Client: My target is a RelE/ParE family toxin from a type II toxin-antitoxin system of Pseudonocardiales. Its sequence is: MYRVVTYPEASDQIDELPPHLLGDYARALDVLAAAPWDGPPHNANNPDAEVRRWLFGPLGVGQVLYLVLEREREVHVLRVVWLELPDD

The site spans its N-terminal strand, a helical face and a further strand. My starting antibody Fv is: VH: QVQLPESGPRLVKPSETLSLTCSVSGEPKSNTIEILTWIRQHPGKGLEWIGNIVNKGYTTYSPSLKTRLTISIDTSKNQFYLRLNSATAADTAVYYCARSVKDGVVFYPGGDGDYVWGQGTTVTVSS VL: DIVMTQSPLSLPVTPGEPASISCRSSQSLLYYNGIHSLDWYLQKPGQSPQLLIYLASYRASGVPDRFSGSGSGTYFTLKISRVEAEDVGVYYCMQSLSNPPTFGQGTKVEIK

Modelled complex:
Amino acid sequence: MYRVVTYPEASDQIDELPPHLLGDYARALDVLAAAPWDGPPHNANNPDAEVRRWLFGPLGVGQVLYLVLEREREVHVLRVVWLELPDD
Amino acid sequence: QVQLPESGPRLVKPSETLSLTCSVSGEPKSNTIEILTWIRQHPGKGLEWIGNIVNKGYTTYSPSLKTRLTISIDTSKNQFYLRLNSATAADTAVYYCARSVKDGVVFYPGGDGDYVWGQGTTVTVSS
Amino acid sequence: DIVMTQSPLSLPVTPGEPASISCRSSQSLLYYNGIHSLDWYLQKPGQSPQLLIYLASYRASGVPDRFSGSGSGTYFTLKISRVEAEDVGVYYCMQSLSNPPTFGQGTKVEIK
Repeated sequence: MYRVVTYPEASDQIDELPPHLLGDYARALDVLAAAPWDGPPHNANNPDAEVRRWLFGPLGVGQVLYLVLEREREVHVLRVVWLELPDD
Repeated sequence: QVQLPESGPRLVKPSETLSLTCSVSGEPKSNTIEILTWIRQHPGKGLEWIGNIVNKGYTTYSPSLKTRLTISIDTSKNQFYLRLNSATAADTAVYYCARSVKDGVVFYPGGDGDYVWGQGTTVTVSS
Repeated sequence: DIVMTQSPLSLPVTPGEPASISCRSSQSLLYYNGIHSLDWYLQKPGQSPQLLIYLASYRASGVPDRFSGSGSGTYFTLKISRVEAEDVGVYYCMQSLSNPPTFGQGTKVEIK
């Protein structure tokens, strides 16, 4: 298990996250704590990079950008971003 | 320790309102993602998800119950409520509340209040 | 609603032997990043349900290694490599891909 540490900028983004996405983000935290290397690399040309992405929410509208610190057994959440989609 | 005792009348007459309270002990720290859920277990039919509330504000209801259902919270009392109008015999079940709390700043699985079900309370809808 | 169908509904076991429970959904439970929105719960006699496996294959905190989950699409399996007496109870699969989340009928595991 990894400790998931959220940077202040990401915490501000989470505070603004649409409420209907919070449950999906909570599920993303579970995956990051259990298997952070399962997320694809942020740069596909550097597949071993510690900076990775995880999609969440309906249609994959949310994204967590994070850094894996394997020696420390930590995951650092750098940014949380999302698309606003039309209802229906 | 996080405890989720459910309470409310155990016998409800048909057409009346079923009302339950879940007392949420163990106040979460700021910057948490808290999900409070009602689930019921029918005799012989198994488990049914009823609805939830996320971060004390966003509710989602089972479509089959939505027209009769209200889920709410009183943050000053740390109480989580279920109201189900126009009760019928089909509403006879054991009712559970459940709580998931995740620290949105520093999260590590297996902490207190990570995922907990109450002990359940039996409600019978009968004349 | 997504219908969840478990098999078998009753599973008598001998302690020390393996056990396997299947769960089938009426539609794919595939979520993003190749994971599936399927959880497994155990309800021990006289207790509330407890989470065993989430997202088809991840063990919940404190769950012993003898429990494993697998599967994809519409078909999922919970395995107990060596059943212990404390593993008796009713096992439920649940999908949370679409509202409402729905449970299977349950599989009662009991000692022969």

Consultant: The structures and binding outcomes here all come from computation, not measurement. Numbering runs sequentially along each chain. Heavy CDR3 pairs backbone to backbone with target V4 and T6, heavy CDR2 lies against target P19 to L22, and light CDR1 covers target W54.

Client: What about N to D at heavy position 55, with L to T at light position 55?

Consultant: That is predicted to weaken binding greatly. Heavy N55 rests on target L22, and light L55 on target R27 and V31. Added charge and polarity may suit these largely nonpolar contacts poorly, but the mutant has no reliable placement to inspect.

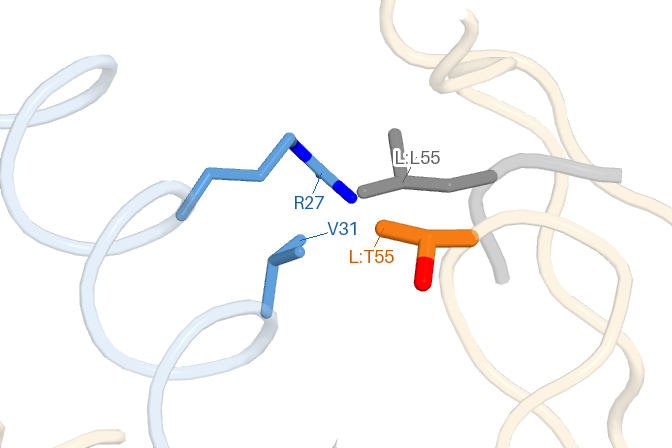
L to T at light position 55, with the old side chain gray, the new one orange, and target R27 and V31 blue. These views use one predicted model apiece and draw its polar contacts as dashes; the description keeps to bonds found in a majority of the models.

Client: And Y to S at heavy position 108, with P to L at heavy position 109?

Consultant: Predicted binding is severely impaired. Heavy Y108 covers target M1, Y2 and R3, while heavy P109 meets target A33. The mutant's position is uncertain, so I can only infer that lost aromatic surface or loop stiffness is responsible.

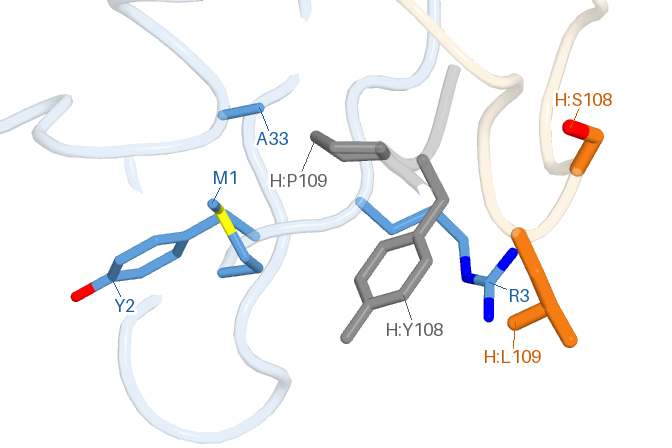
Y to S at heavy position 108 and P to L at 109, overlaid on the earlier pose beside target M1, Y2, R3 and A33.

Client: How about F to L at heavy position 107, with S to Y at light position 96?

Consultant: This pair is predicted to weaken binding sharply. Heavy F107 sits among target V4, L29 and A33, and light S96 hydrogen-bonds to target R27. No dependable complex emerges. Leucine may underfill the first spot, or tyrosine may crowd the second.

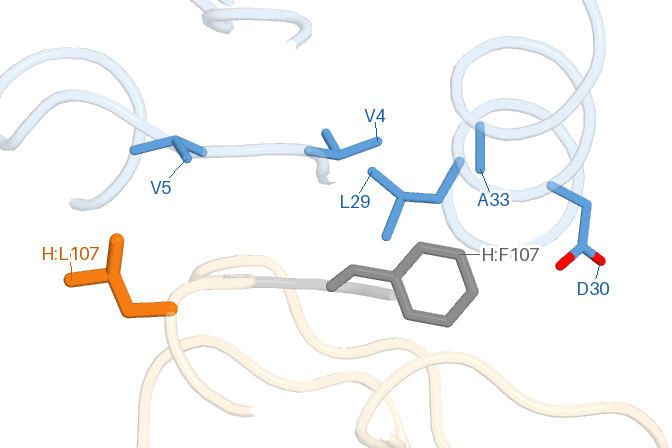
F to L at heavy position 107, overlaid on the earlier pose near target V4, L29 and A33.

Client: What of F to Y at heavy position 107, with Y to N at heavy position 108?

Consultant: The mutant is predicted to improve binding and replaces the start as the incumbent. Heavy Y107 keeps the ring's packing and the backbone pairing, adding a hydrogen bond to target D30. Heavy N108 retains only target R3, while heavy K56 gains target D15 and L22. Neither replacement can be credited alone.

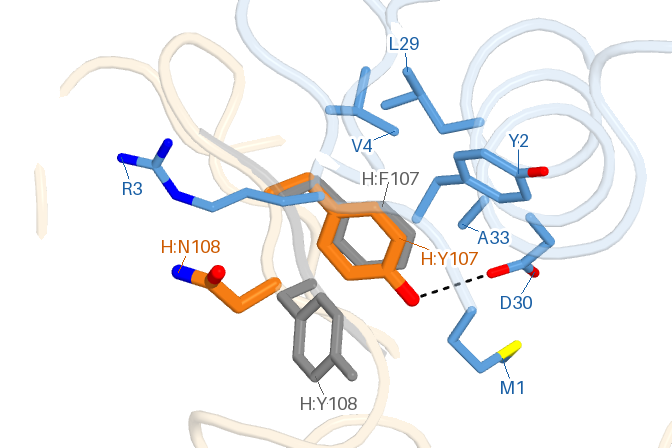
F to Y at heavy position 107 and Y to N at 108, with target R3, V4, L29, D30 and A33.

Client: Then Y to L at light position 31, with N to E at light position 33?

Consultant: Predicted binding is essentially unchanged, so the incumbent stays. Light L31 loses tyrosine's hydrogen bond to the target G57 backbone, and light E33 lies against target W54 as asparagine does. That bond seems dispensable, although shifting heavy-chain contacts could mask a cost.

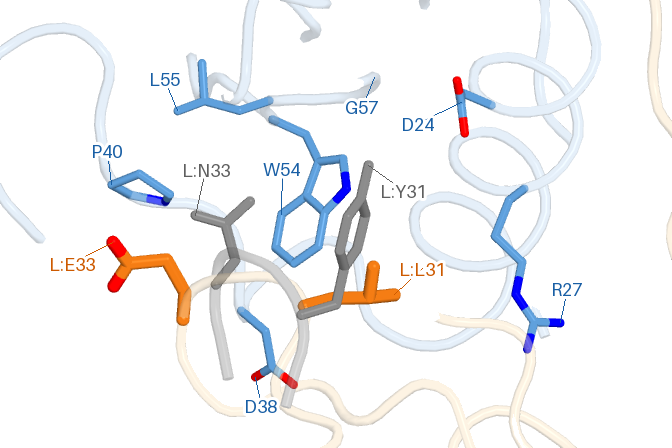
Y to L at light position 31 and N to E at 33, near target R27, W54 and G57.

Client: What about G to L at heavy position 104, with Y to R at light position 32?

Consultant: Together they are predicted to strengthen binding greatly, and both carry forward. Heavy L104 keeps glycine's backbone bond to target T6 and adds packing against target I14 and Y25, plausibly burying nonpolar surface that glycine cannot reach. Light R32 stays on target L55, trading contacts with target L59 and G60 for target W54 and a bond to the target L55 backbone. Either replacement could contribute.

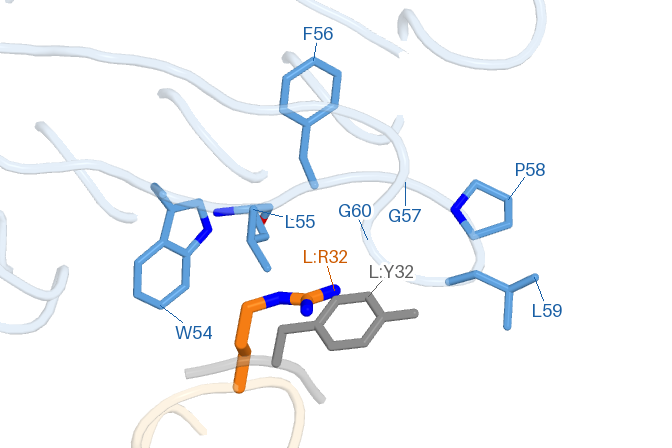
Y to R at light position 32, beside target W54 through G60.

Client: And Y to F at heavy position 107, with Y to E at heavy position 115?

Consultant: Expected binding stays level, and neither is kept. Heavy F107 loses the bond to target D30 but preserves the packing, while heavy position 115 has no lasting contact either way. This suggests the ring at 107 matters more than its hydroxyl.

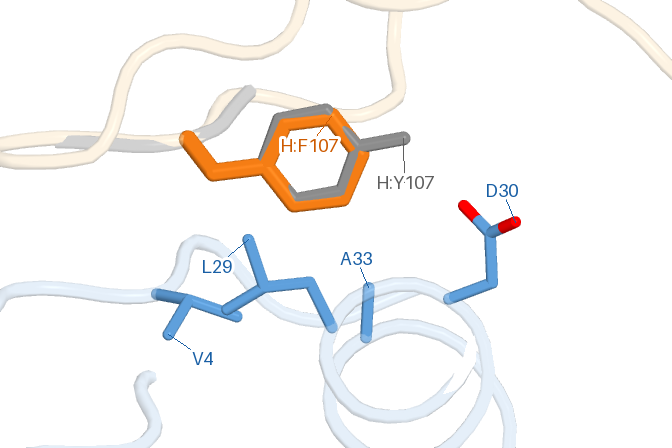
Y to F at heavy position 107, among target V4, L29, D30 and A33.

Client: How does Y to S at heavy position 58 fare, with I to M at light position 35?

Consultant: It is predicted to impair binding. Heavy S58 keeps target P19 but loses H20. Light M35 adds target A35 and D38 to the existing V31 and W54 contacts. The missing ring may outweigh that extra reach, or flexible methionine may itself carry a cost.

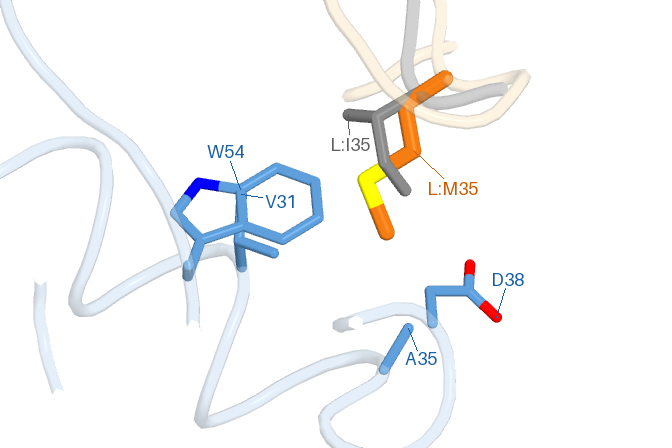
I to M at light position 35, with target V31, A35, D38 and W54.

Client: What of I to P at heavy position 33, with Y to P at light position 31?

Consultant: Much weaker binding is predicted. In the incumbent, heavy I33 touches target L22, Y25 and A26, and light Y31 touches target R27 and W54. The mutant cannot be placed with confidence. Proline restricts the backbone and could distort either loop.

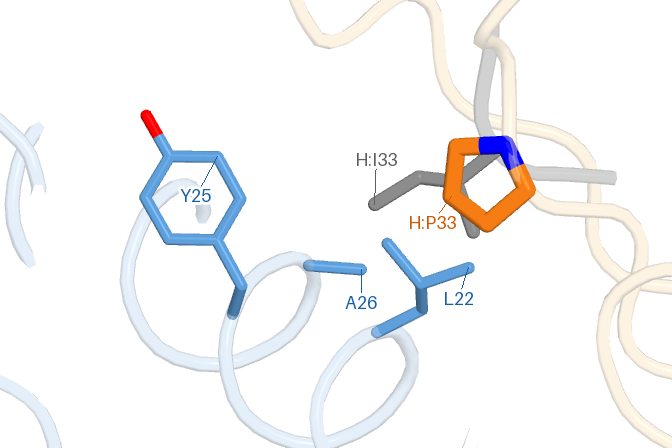
I to P at heavy position 33, near target L22, Y25 and A26.

Client: And S to D at light position 37, with L to V at light position 55?

Consultant: These are predicted to weaken binding. Light D37 turns a glancing contact with target R27 into a salt bridge, but light V55 loses target V31 and only grazes R27. Heavy I33 also loses target Y25. The bridge may not repay the lost packing and the cost of stripping water from aspartate.

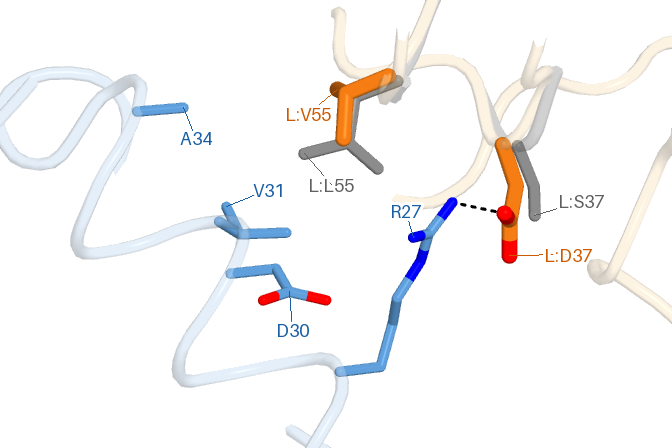
S to D at light position 37 and L to V at 55, near target R27 and V31.

Client: What about N to Y at light position 33, with L to F at light position 55?

Consultant: The prediction is about the same, so the incumbent stands. Light Y33 keeps target W54 and adds P40, while light F55 keeps target V31 and adds D30. Larger rings apparently fit here, but touching more of the target brings no clear benefit.

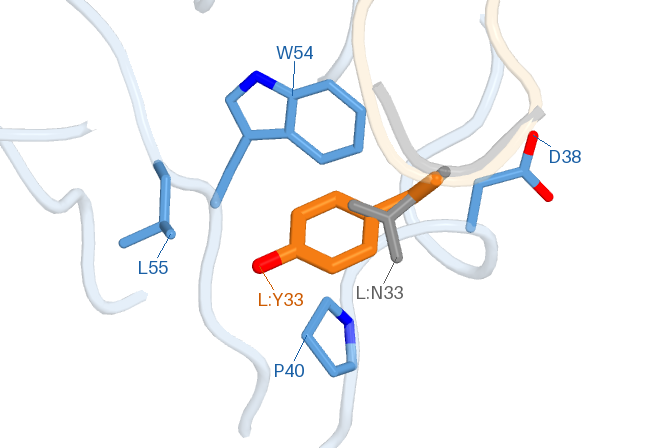
N to Y at light position 33, beside target P40 and W54.

Client: How about E to Y at heavy position 34, with K to Y at heavy position 102?

Consultant: Predicted binding holds steady, and the pair is set aside. Heavy position 34 makes no stable contact before or after. Heavy Y102 exchanges lysine's salt bridge with target D30 for a hydrogen bond, and extends its packing from target A26 to L29 and D30. Heavy I33 loses target Y25 and A26, so gains and losses may cancel.

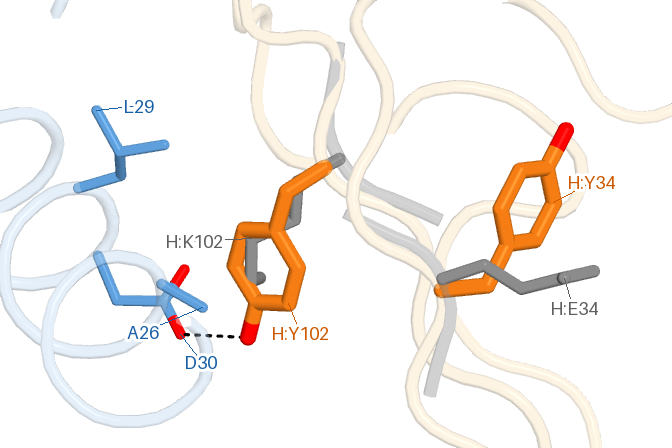
E to Y at heavy position 34 and K to Y at 102, with target A26, L29 and D30.

Client: Then I to Y at heavy position 33, with Y to L at heavy position 107?

Consultant: That mutant is predicted to impair binding severely. Heavy Y33 trades target Y25 for G23. Heavy L107 keeps its backbone pairing but loses target A33 and D30, and its neighbors lose target R3. Both mutants with leucine at 107 fare badly, suggesting a need for the ring, though each carries another replacement.

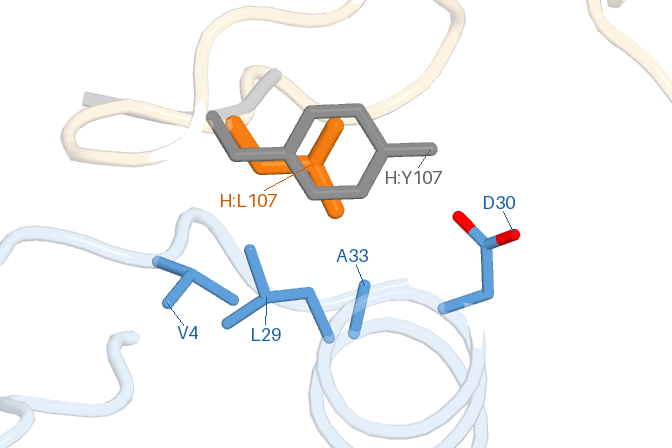
Y to L at heavy position 107, among target V4, L29, D30 and A33.

Client: What of S to R at heavy position 100, with K to Y at heavy position 102?

Consultant: This is predicted to strengthen binding and becomes the incumbent. Heavy S100 has no steady contact, whereas R100 forms a salt bridge with target D30. Heavy Y102 again lies along target A26, L29 and D30, hydrogen-bonding to the aspartate. Since the earlier Y102 mutant is neutral, arginine plausibly helps by restoring the charge pairing lost with lysine, although it never appears alone.

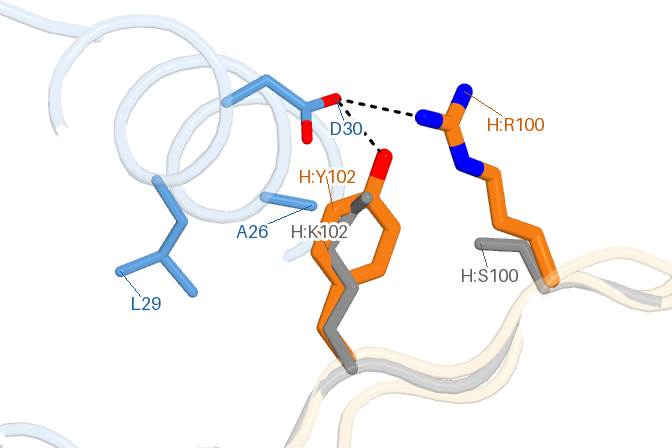
S to R at heavy position 100 and K to Y at 102, with target A26, L29 and D30.

Client: And P to V at heavy position 109, with Y to F at light position 54?

Consultant: No real change in binding is predicted, and the incumbent remains. Heavy P109 rests on target M1 and A33, whereas valine only brushes target D30 and A33. Light F54, a framework residue, keeps target M1 and adds A34, and light Y58 also reaches target M1, perhaps compensating.

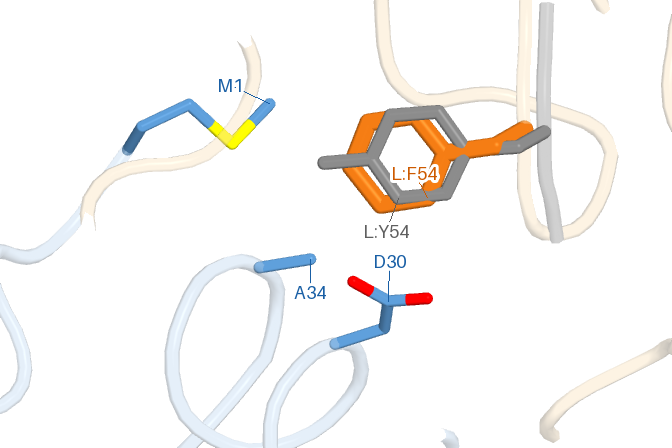
Y to F at light position 54, near target M1, D30 and A34.

Client: Which design comes out best overall?

Consultant: The one carrying heavy R100, Y102, L104, Y107 and N108 with light R32. It is predicted to bind far better than the start, with a confidently modelled interface. Its sequence is: VH: QVQLPESGPRLVKPSETLSLTCSVSGEPKSNTIEILTWIRQHPGKGLEWIGNIVNKGYTTYSPSLKTRLTISIDTSKNQFYLRLNSATAADTAVYYCARRVYDLVVYNPGGDGDYVWGQGTTVTVSS VL: DIVMTQSPLSLPVTPGEPASISCRSSQSLLYRNGIHSLDWYLQKPGQSPQLLIYLASYRASGVPDRFSGSGSGTYFTLKISRVEAEDVGVYYCMQSLSNPPTFGQGTKVEIK

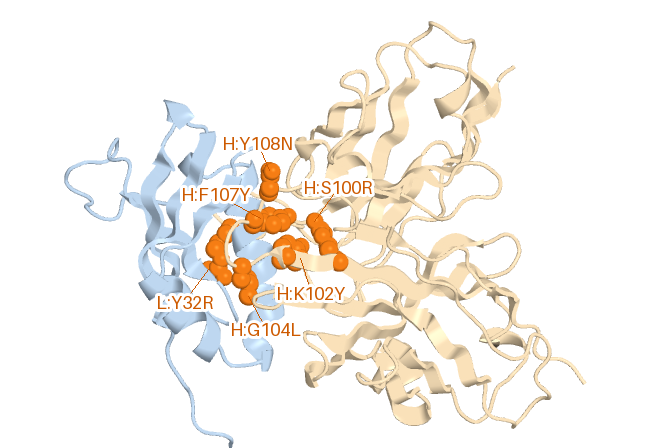
The whole final complex, with the target pale blue, the binder pale orange, and side chains that differ from the start as orange spheres.

Client: So what does this target want from a binder?

Consultant: The predictions favor a heavy CDR3 that pairs with the backbone of target V4 and T6. It should offer an aromatic ring at heavy 107 for target V4, L29 and A33, a nonpolar side chain at heavy 104 for target I14 and Y25, and a positive charge at heavy 100 beside tyrosine at 102 for target D30. Around that core, they favor a ring at heavy 58, light CDR1 covering target W54 with arginine at light 32, and leucine or phenylalanine at light 55 for target V31.

Because the replacements come in pairs, these preferences are inferences. With that caution, avoid leucine at heavy 107, shorter side chains at heavy 58 or light 55, proline at heavy 33 or light 31, and gaining a salt bridge at the expense of nonpolar packing.